Biochemist: How does an antibody grip a mostly helical surface where exposed tryptophan and valine sit among arginines and polar side chains? The target is succinate dehydrogenase assembly factor 2 from Methylicorpusculum, and we start from an Fv.

Target: MANISQLRWQCRRGTLELDLMLMRYLEACYECASPDEQAWFVELLTLQDNVLMPLLMGEQQAETENLRFIVEKIRSVPPSQSVSP

Starting design: VH: DVQLQESGPSLVKPSQTLSLTCSVTGDSVTNLAISWIRKFPGNRLEYMGFVDDEDFRGYNPSLKSRISITRDTSKNQYYLDLNSVTTEDTATYYCANQHYDYWGQGTLVTVSA VL: DIVLTQSPATLSVTPGNSVSLSCRASQSVLLLLHWYQQKSHESPRLLIKYASQRMSGIPSRFSGSGSGTDFTLSINSVETEDFGMYFCQQIWGDPETFGGGTKLEIK

Here is the predicted structure of the unmutated complex.
């Protein structure tokens, strides 16, 4: 099983949009995903930001089917709701 | 840029607690996670554990009963406590950030009666 | 724990020649493998992250390749400043682990 703390650190890119999308997927989907999907997410996180940002913003399509799958899964996660006081 | 620096005693007696501080300075130091790594005589490196900016913590299972990693956000300091040390804990201790692109200079701690 | 076996333990080379350093993992670590250089009395210096991504400021003569269990750090045309220890690290498993190192020395 991947080190979840390392994954959280890899999701933190210093760009608001990347951080929100990656962390949202990690928190909502990662632990329930299949081992293959987990490996694809981990591999996506190794990409540099100048490659990753266009993929997650929908400006480019990933070169492999595996990366296309995980990119679309990440883009499909709804924003989490917070309870207001 | 970010700078990390370890500090603490260079000599600790067996059965005591080894306590070290990692001080973080520099430009973009917010939201750092810090890991502790040690290098034994003979060039063997061992990951010890981490604490992040949300206070999640993780420890190497081989050390879990003896180790504590904490932080003080007001001081940008991160702490390592290793209890009940023996001579086998003699090593150079490093702190590093979560991406491993910044390391402290290392501090040699000798455990000797 | 995932064991990283680095070979050879010592590599003697004449400056100007090229070398390859091996890191083999006891189980797949995907691409989550880093390479470090450490010279005497210095902290580790991250050279290559994620198997193949050279860090900023690292000369282009350094390159990394591999995935899964077999990884290679290549140094083309070794320079005298390159001598020292080289370590691999995996960050896939818990705990993270390091290889035993390869010493690169002048022939």

Structural biologist: It must cover the greasy patches while satisfying their polar neighbours. Every structure and outcome here is computed, with nothing measured in a lab. Numbering runs sequentially along each chain, and residues without VH or VL are the target's. Initially, VH surrounds W9 and forms salt bridges with R8 and R12, while VL covers N3, Q6 and the helix bearing A39, V42 and T46.

Biochemist: What happens in VH with N to D at position 31 and D to N at 53?

Structural biologist: The pair comes out behind in the prediction, so the starting design stays. VH N31 grazed R12 and VH D53 formed a salt bridge with it. The variant has no reliable pose, so moving the charge apparently fails to preserve the arrangement.

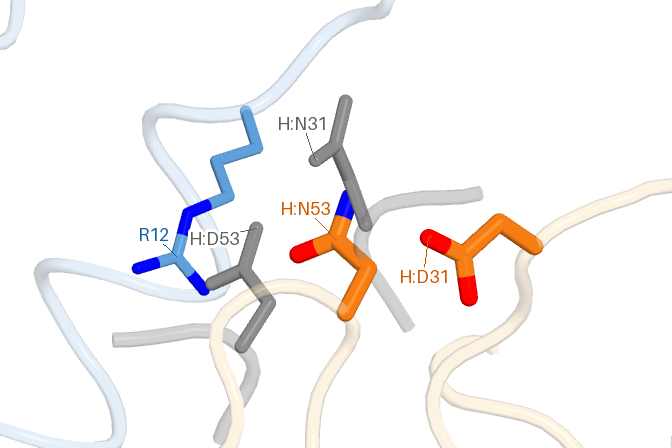
VH N to D at 31 and D to N at 53 near R12, with old side chains gray, new ones orange and target residues blue. These views use one predicted model apiece and draw its polar contacts as dashes; the text follows the consensus of the predictions, so the two can differ.

Biochemist: And A to S at VH position 33, in CDR-H1?

Structural biologist: It is inferior by the score and is dropped. The alanine lay against W9, whereas serine yields no dependable pose. A hydroxyl may be unwelcome against that ring.

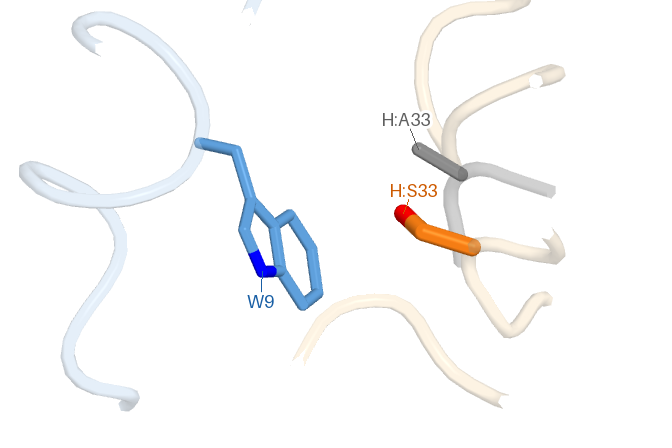
VH A to S at 33, beside W9.

Biochemist: What about Q to R at VH position 98, in CDR-H3?

Structural biologist: This is predicted to bind more tightly and becomes the best design so far. Arginine retains glutamine's packing on W9 and adds a hydrogen bond to S5, plausibly through its longer reach. VH H99 also gains contact with W9.

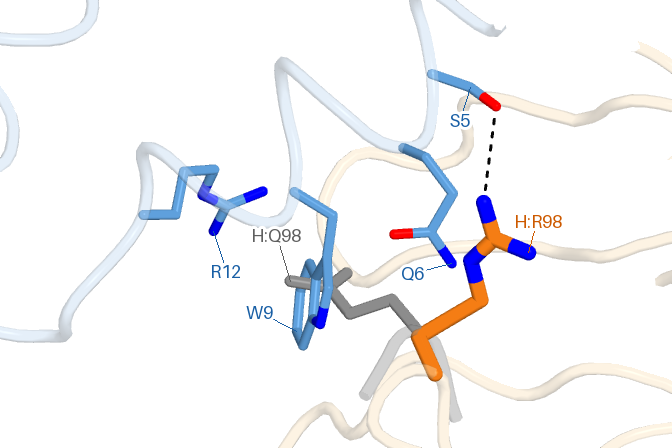
VH Q to R at 98, with S5, Q6, W9 and R12.

Biochemist: Next come VH A to I at position 33, VH R to Y at 98, and VL Q to F at 53.

Structural biologist: They fall far behind in the prediction and are discarded. The original residues touched W9 and hydrogen-bonded to S5 and the T46 backbone. Crowding is conceivable, but no trustworthy pose remains to show it.

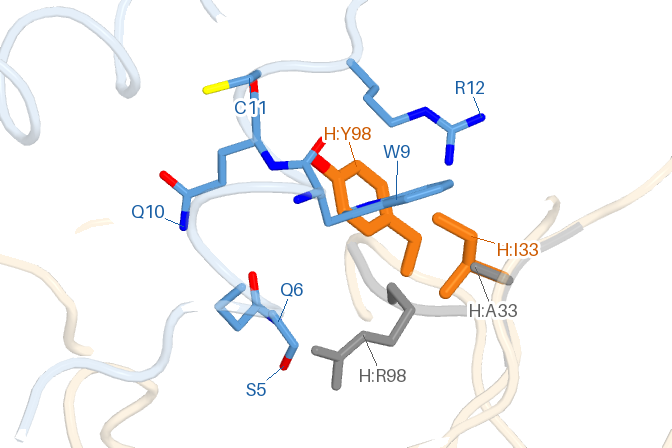
VH A to I at 33 and R to Y at 98, overlaid on the earlier pose near S5, Q6 and W9.

Biochemist: How does Y to T at VL position 50 fare?

Structural biologist: Binding is predicted to be weaker, so tyrosine stays. Its ring in CDR-L2 rested on Q10 and T46, while threonine only brushes T46, presumably too short to span both.

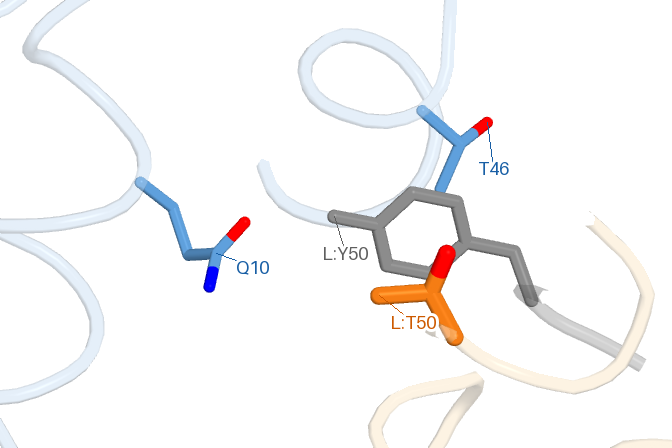
VL Y to T at 50, with Q10 and T46.

Biochemist: Take VH F to Y at position 56, VH H to A at 99, and VL G to A at 93.

Structural biologist: The combination is superior by the score and carries forward. VH Y56 packs against R8, where phenylalanine had no steady contact. VH A99 still touches W9 but loses histidine's hydrogen bond, and VL A93 loses glycine's backbone bond to N3. The new packing may outweigh those losses, though no substitution is isolated.

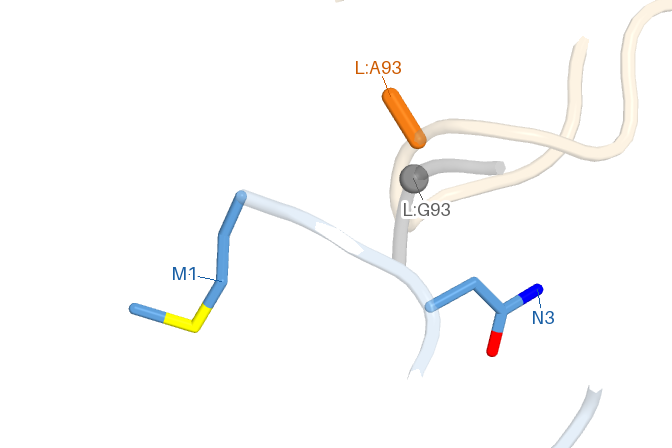
VL G to A at 93, near M1 and N3.

Biochemist: In CDR-L1, what of L to P at VL position 30 and L to T at 32?

Structural biologist: These come out far ahead in the prediction, giving a new best design so far. VL P30 keeps A39 but releases V42, which VL T32 hardly reaches. Meanwhile VH N31 gains hydrogen bonds with W9 and R12, and VL Y50 with Q10. Perhaps a stiffer, slimmer loop lets the Fv settle better.

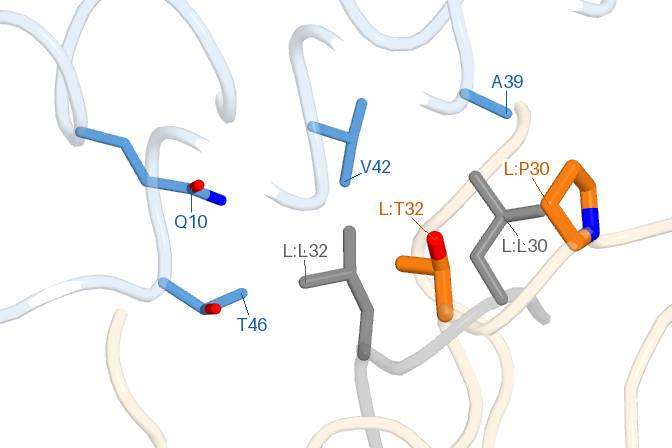
VL L to P at 30 and L to T at 32, near A39 and V42.

Biochemist: Suppose we revert Y to F at VH position 56 and A to G at VL 93.

Structural biologist: That is inferior by the score, and both reversions are dropped. Local contacts hardly change, with phenylalanine also lying on R8. VH N31 loses both hydrogen bonds, for no evident local reason.

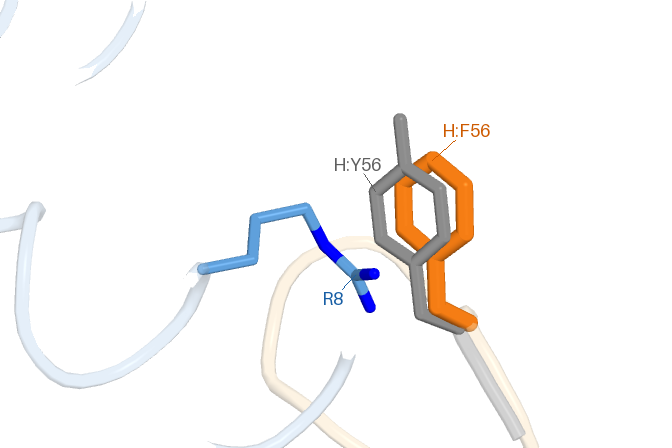
VH Y to F at 56, beside R8.

Biochemist: Within VH, consider D to N at position 53, R to H at 98 and A to H at 99.

Structural biologist: Much weaker binding is predicted, so none is kept. The histidines add hydrogen bonds to Q6 and W9, but the VH 53 salt bridge with R12 becomes a neutral hydrogen bond, and VH N31 loses its bonds. New hydrogen bonds need not mean a better interface.

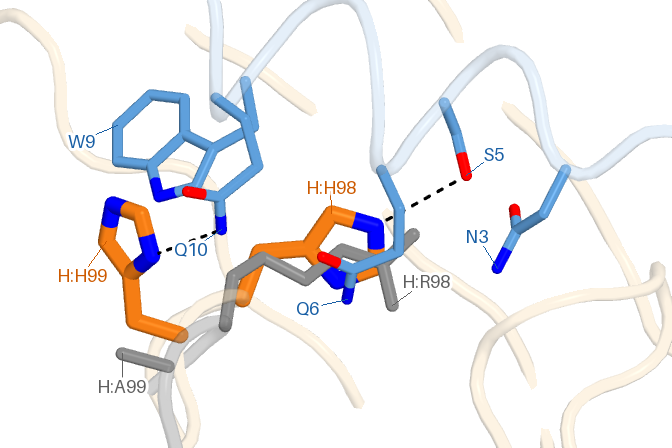
VH R to H at 98 and A to H at 99, near S5, Q6 and W9.

Biochemist: What about the conservative R to K at VH position 98 and E to D at VL 96?

Structural biologist: They come out behind in the prediction and are set aside. Lysine packs along S5, Q6 and W9 without arginine's hydrogen bond to S5. Aspartate holds N3 but loses Q6. Preserving charge apparently does not preserve reach and geometry.

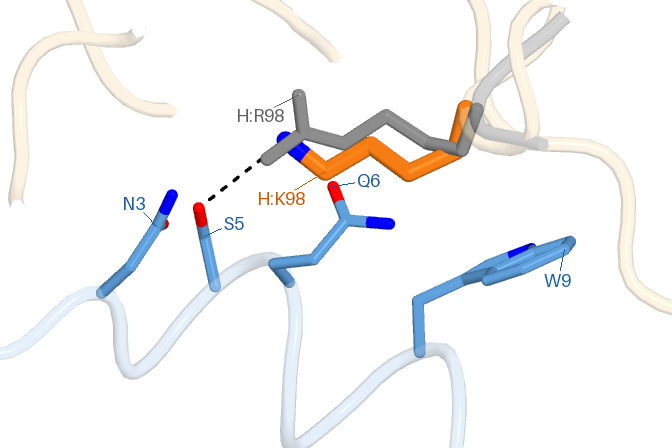
VH R to K at 98, with N3, S5, Q6 and W9.

Biochemist: In CDR-H2, try F to Y at VH position 50 and D to S at 52.

Structural biologist: The result is far inferior by the score and is not retained. VH F50 packed on S5, and VH D52 skimmed R12. With no credible pose afterwards, either the added hydroxyl or the lost charge could be responsible.

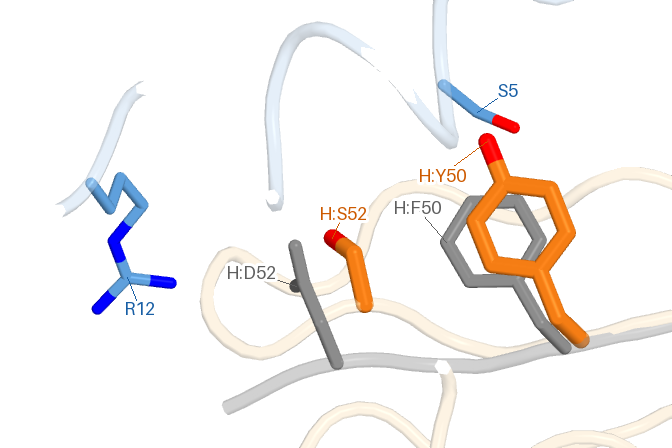
VH F to Y at 50 and D to S at 52, overlaid on the earlier pose near S5 and R12.

Biochemist: And VH A to D at position 99, with VL P to L at 30 and VL A to G at 93?

Structural biologist: This variant is predicted to bind more weakly, so we leave it. Aspartate hydrogen-bonds to W9, leucine regains V42 and glycine bonds to N3 again. However, VH N31 loses its bonds and VL W92 leaves Q38, possibly offsetting those gains.

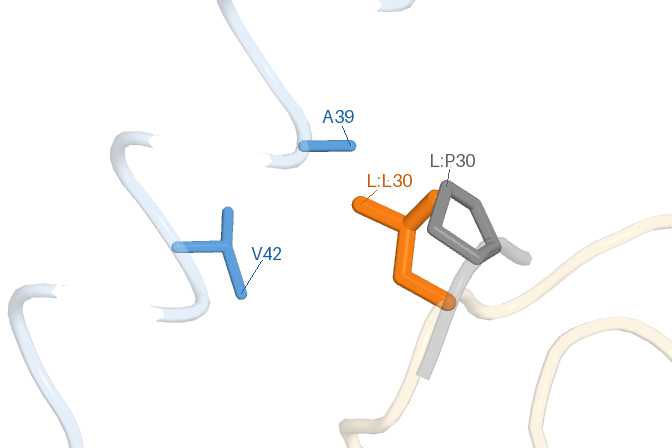
VL P to L at 30, with A39 and V42.

Biochemist: How about P to G at VL position 30 and T to I at 32?

Structural biologist: The prediction puts them far behind, so proline and threonine remain. Glycine gives up A39, while isoleucine packs more fully on V42. A looser loop or extra bulk could explain the drop.

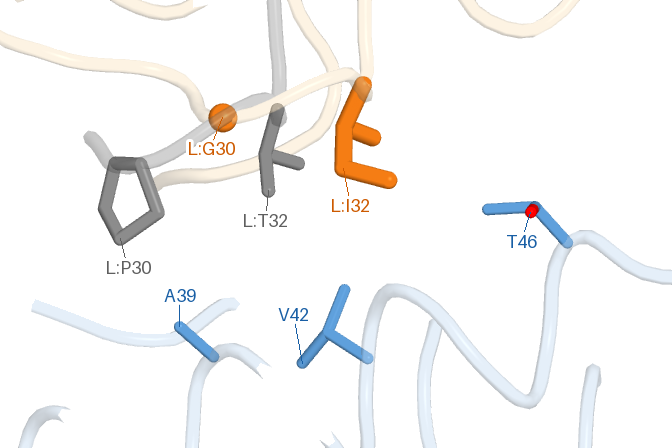
VL P to G at 30 and T to I at 32, with A39, V42 and T46.

Biochemist: What follows from VH D to A at position 53, VH R to L at 98, and VL I to P at 91?

Structural biologist: The set is far inferior by the score and is abandoned. Its pose is uncertain. The old residues bridged to R12 and hydrogen-bonded to S5 and N3, and the replacements lack those polar groups, including proline's missing backbone NH.

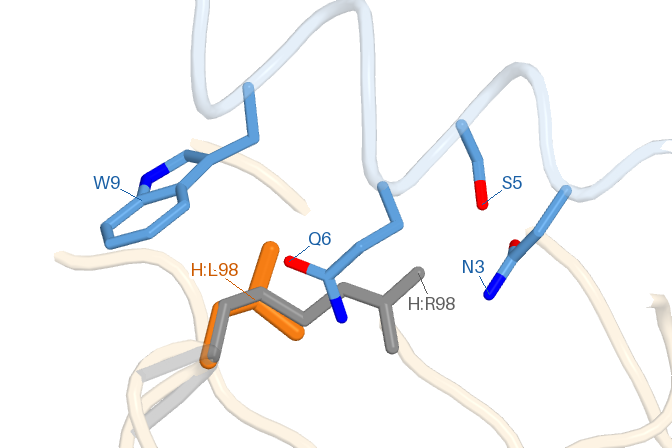
VH R to L at 98, overlaid on the earlier pose near S5, Q6 and W9.

Biochemist: In VH, take I to W at position 34, Y to F at 56 and R to H at 98.

Structural biologist: They land behind in the prediction and are not adopted. Neither residue at VH 34 holds the target. Phenylalanine adds I4 and S5 contacts, and histidine keeps the S5 bond, but VH N31 again loses its bonds. The cause is unresolved.

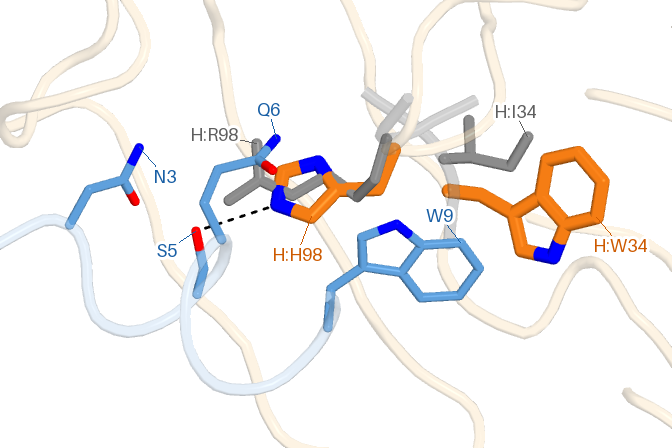
VH R to H at 98 and I to W at 34, with N3, S5, Q6 and W9.

Biochemist: And A to M at VH position 33, with Q to H at VL 53?

Structural biologist: Predicted binding is much weaker, so neither stays. Methionine still touches W9, but the pose shifts, and histidine loses glutamine's hydrogen bond to T46. Space beside W9 may be tight.

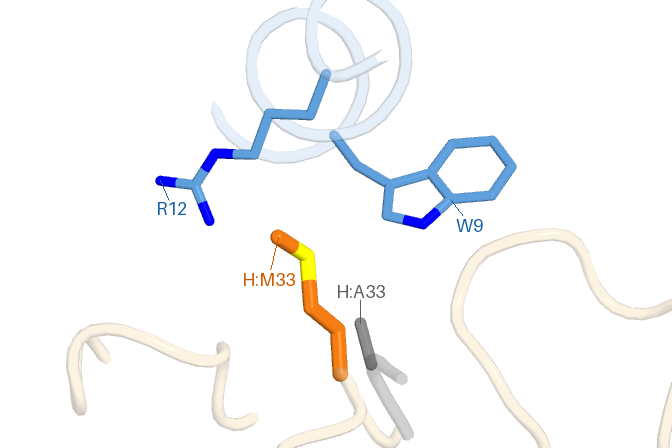
VH A to M at 33, with W9 and R12.

Biochemist: What about Y to F at VH position 56 with T to L at VL 32?

Structural biologist: This pair comes out far behind in the prediction and is discarded. Phenylalanine keeps R8 and leucine packs on V42, but VH A33 leaves W9 and VL Y50 loses its Q10 bond. The drop is larger than in the earlier round reverting VH 56 and VL 93, hinting that bulk at VL 32 interferes.

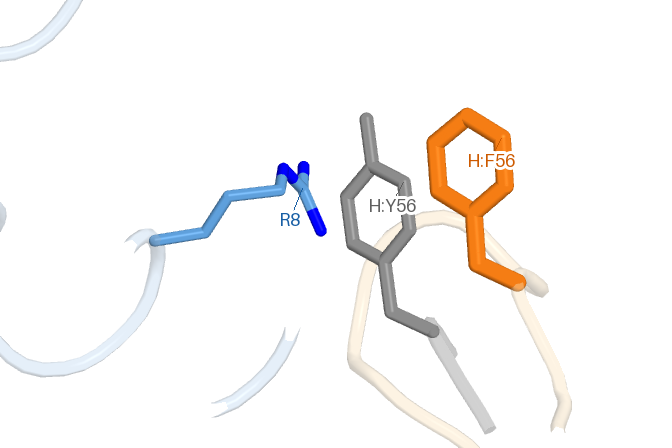
VH Y to F at 56, next to R8.

Biochemist: In VH, how do E to P at position 54 and R to F at 98 fare?

Structural biologist: They are predicted to bind more tightly and are kept. VH F98 packs across S5, Q6 and W9, losing the S5 hydrogen bond but making a backbone bond to Q6. VH P54 gives up glutamate's salt bridge with R12, and VH N31 and D53 lose their bonds too, though VH D52 now pairs with R12. Aromatic packing or loop stiffening may compensate.

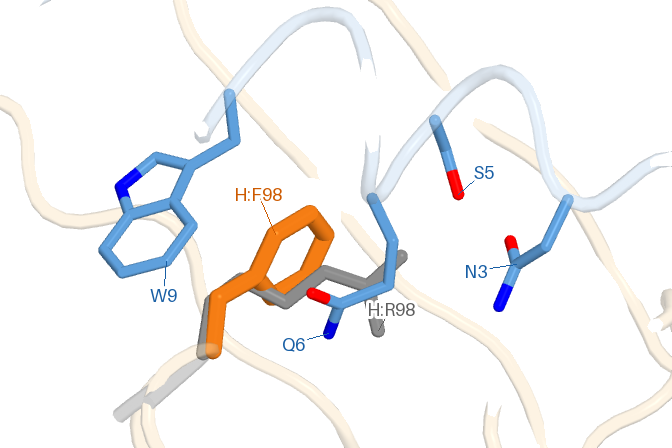
VH R to F at 98, with N3, S5, Q6 and W9.

Biochemist: Which design is best overall?

Structural biologist: That one, far ahead of the start in the prediction and with a confidently modelled interface. It carries VH P54, Y56, F98 and A99, and VL P30, T32 and A93.

Final design: VH: DVQLQESGPSLVKPSQTLSLTCSVTGDSVTNLAISWIRKFPGNRLEYMGFVDDPDYRGYNPSLKSRISITRDTSKNQYYLDLNSVTTEDTATYYCANFAYDYWGQGTLVTVSA VL: DIVLTQSPATLSVTPGNSVSLSCRASQSVPLTLHWYQQKSHESPRLLIKYASQRMSGIPSRFSGSGSGTDFTLSINSVETEDFGMYFCQQIWADPETFGGGTKLEIK

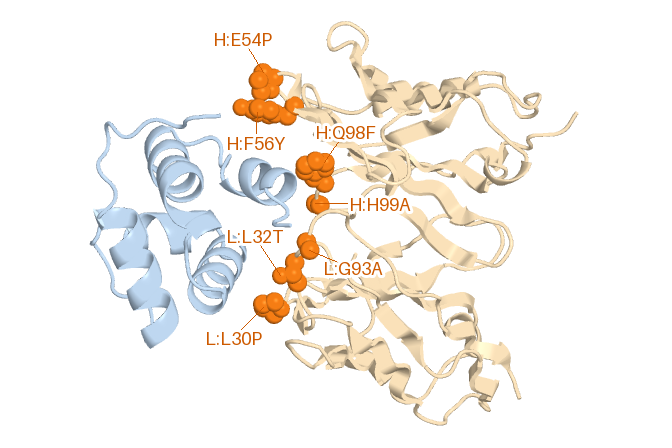
The final complex, with the target pale blue, the binder pale orange and side chains differing from the start as orange spheres.

Biochemist: So what does this target want?

Structural biologist: The predictions favor enclosing W9 with alanines at VH 33 and 99 and a large side chain at VH 98, phenylalanine in the best design. VH F50 covers S5, VH Y56 lies on R8, and a CDR-H2 carboxylate meets R12. In VL, they favor Y50 spanning Q10 and T46, and compact P30 and T32 by the A39 helix. VL I91, W92 and E96 hydrogen-bond to N3, with the tryptophan also covering Q38, A39 and V42.

They disfavor serine at VH 33 and threonine at VL 50. On evidence from combined substitutions only, they also discourage bulk at VH 33 or VL 32, removing the acids at VH 52 or 53, and replacing VL P30.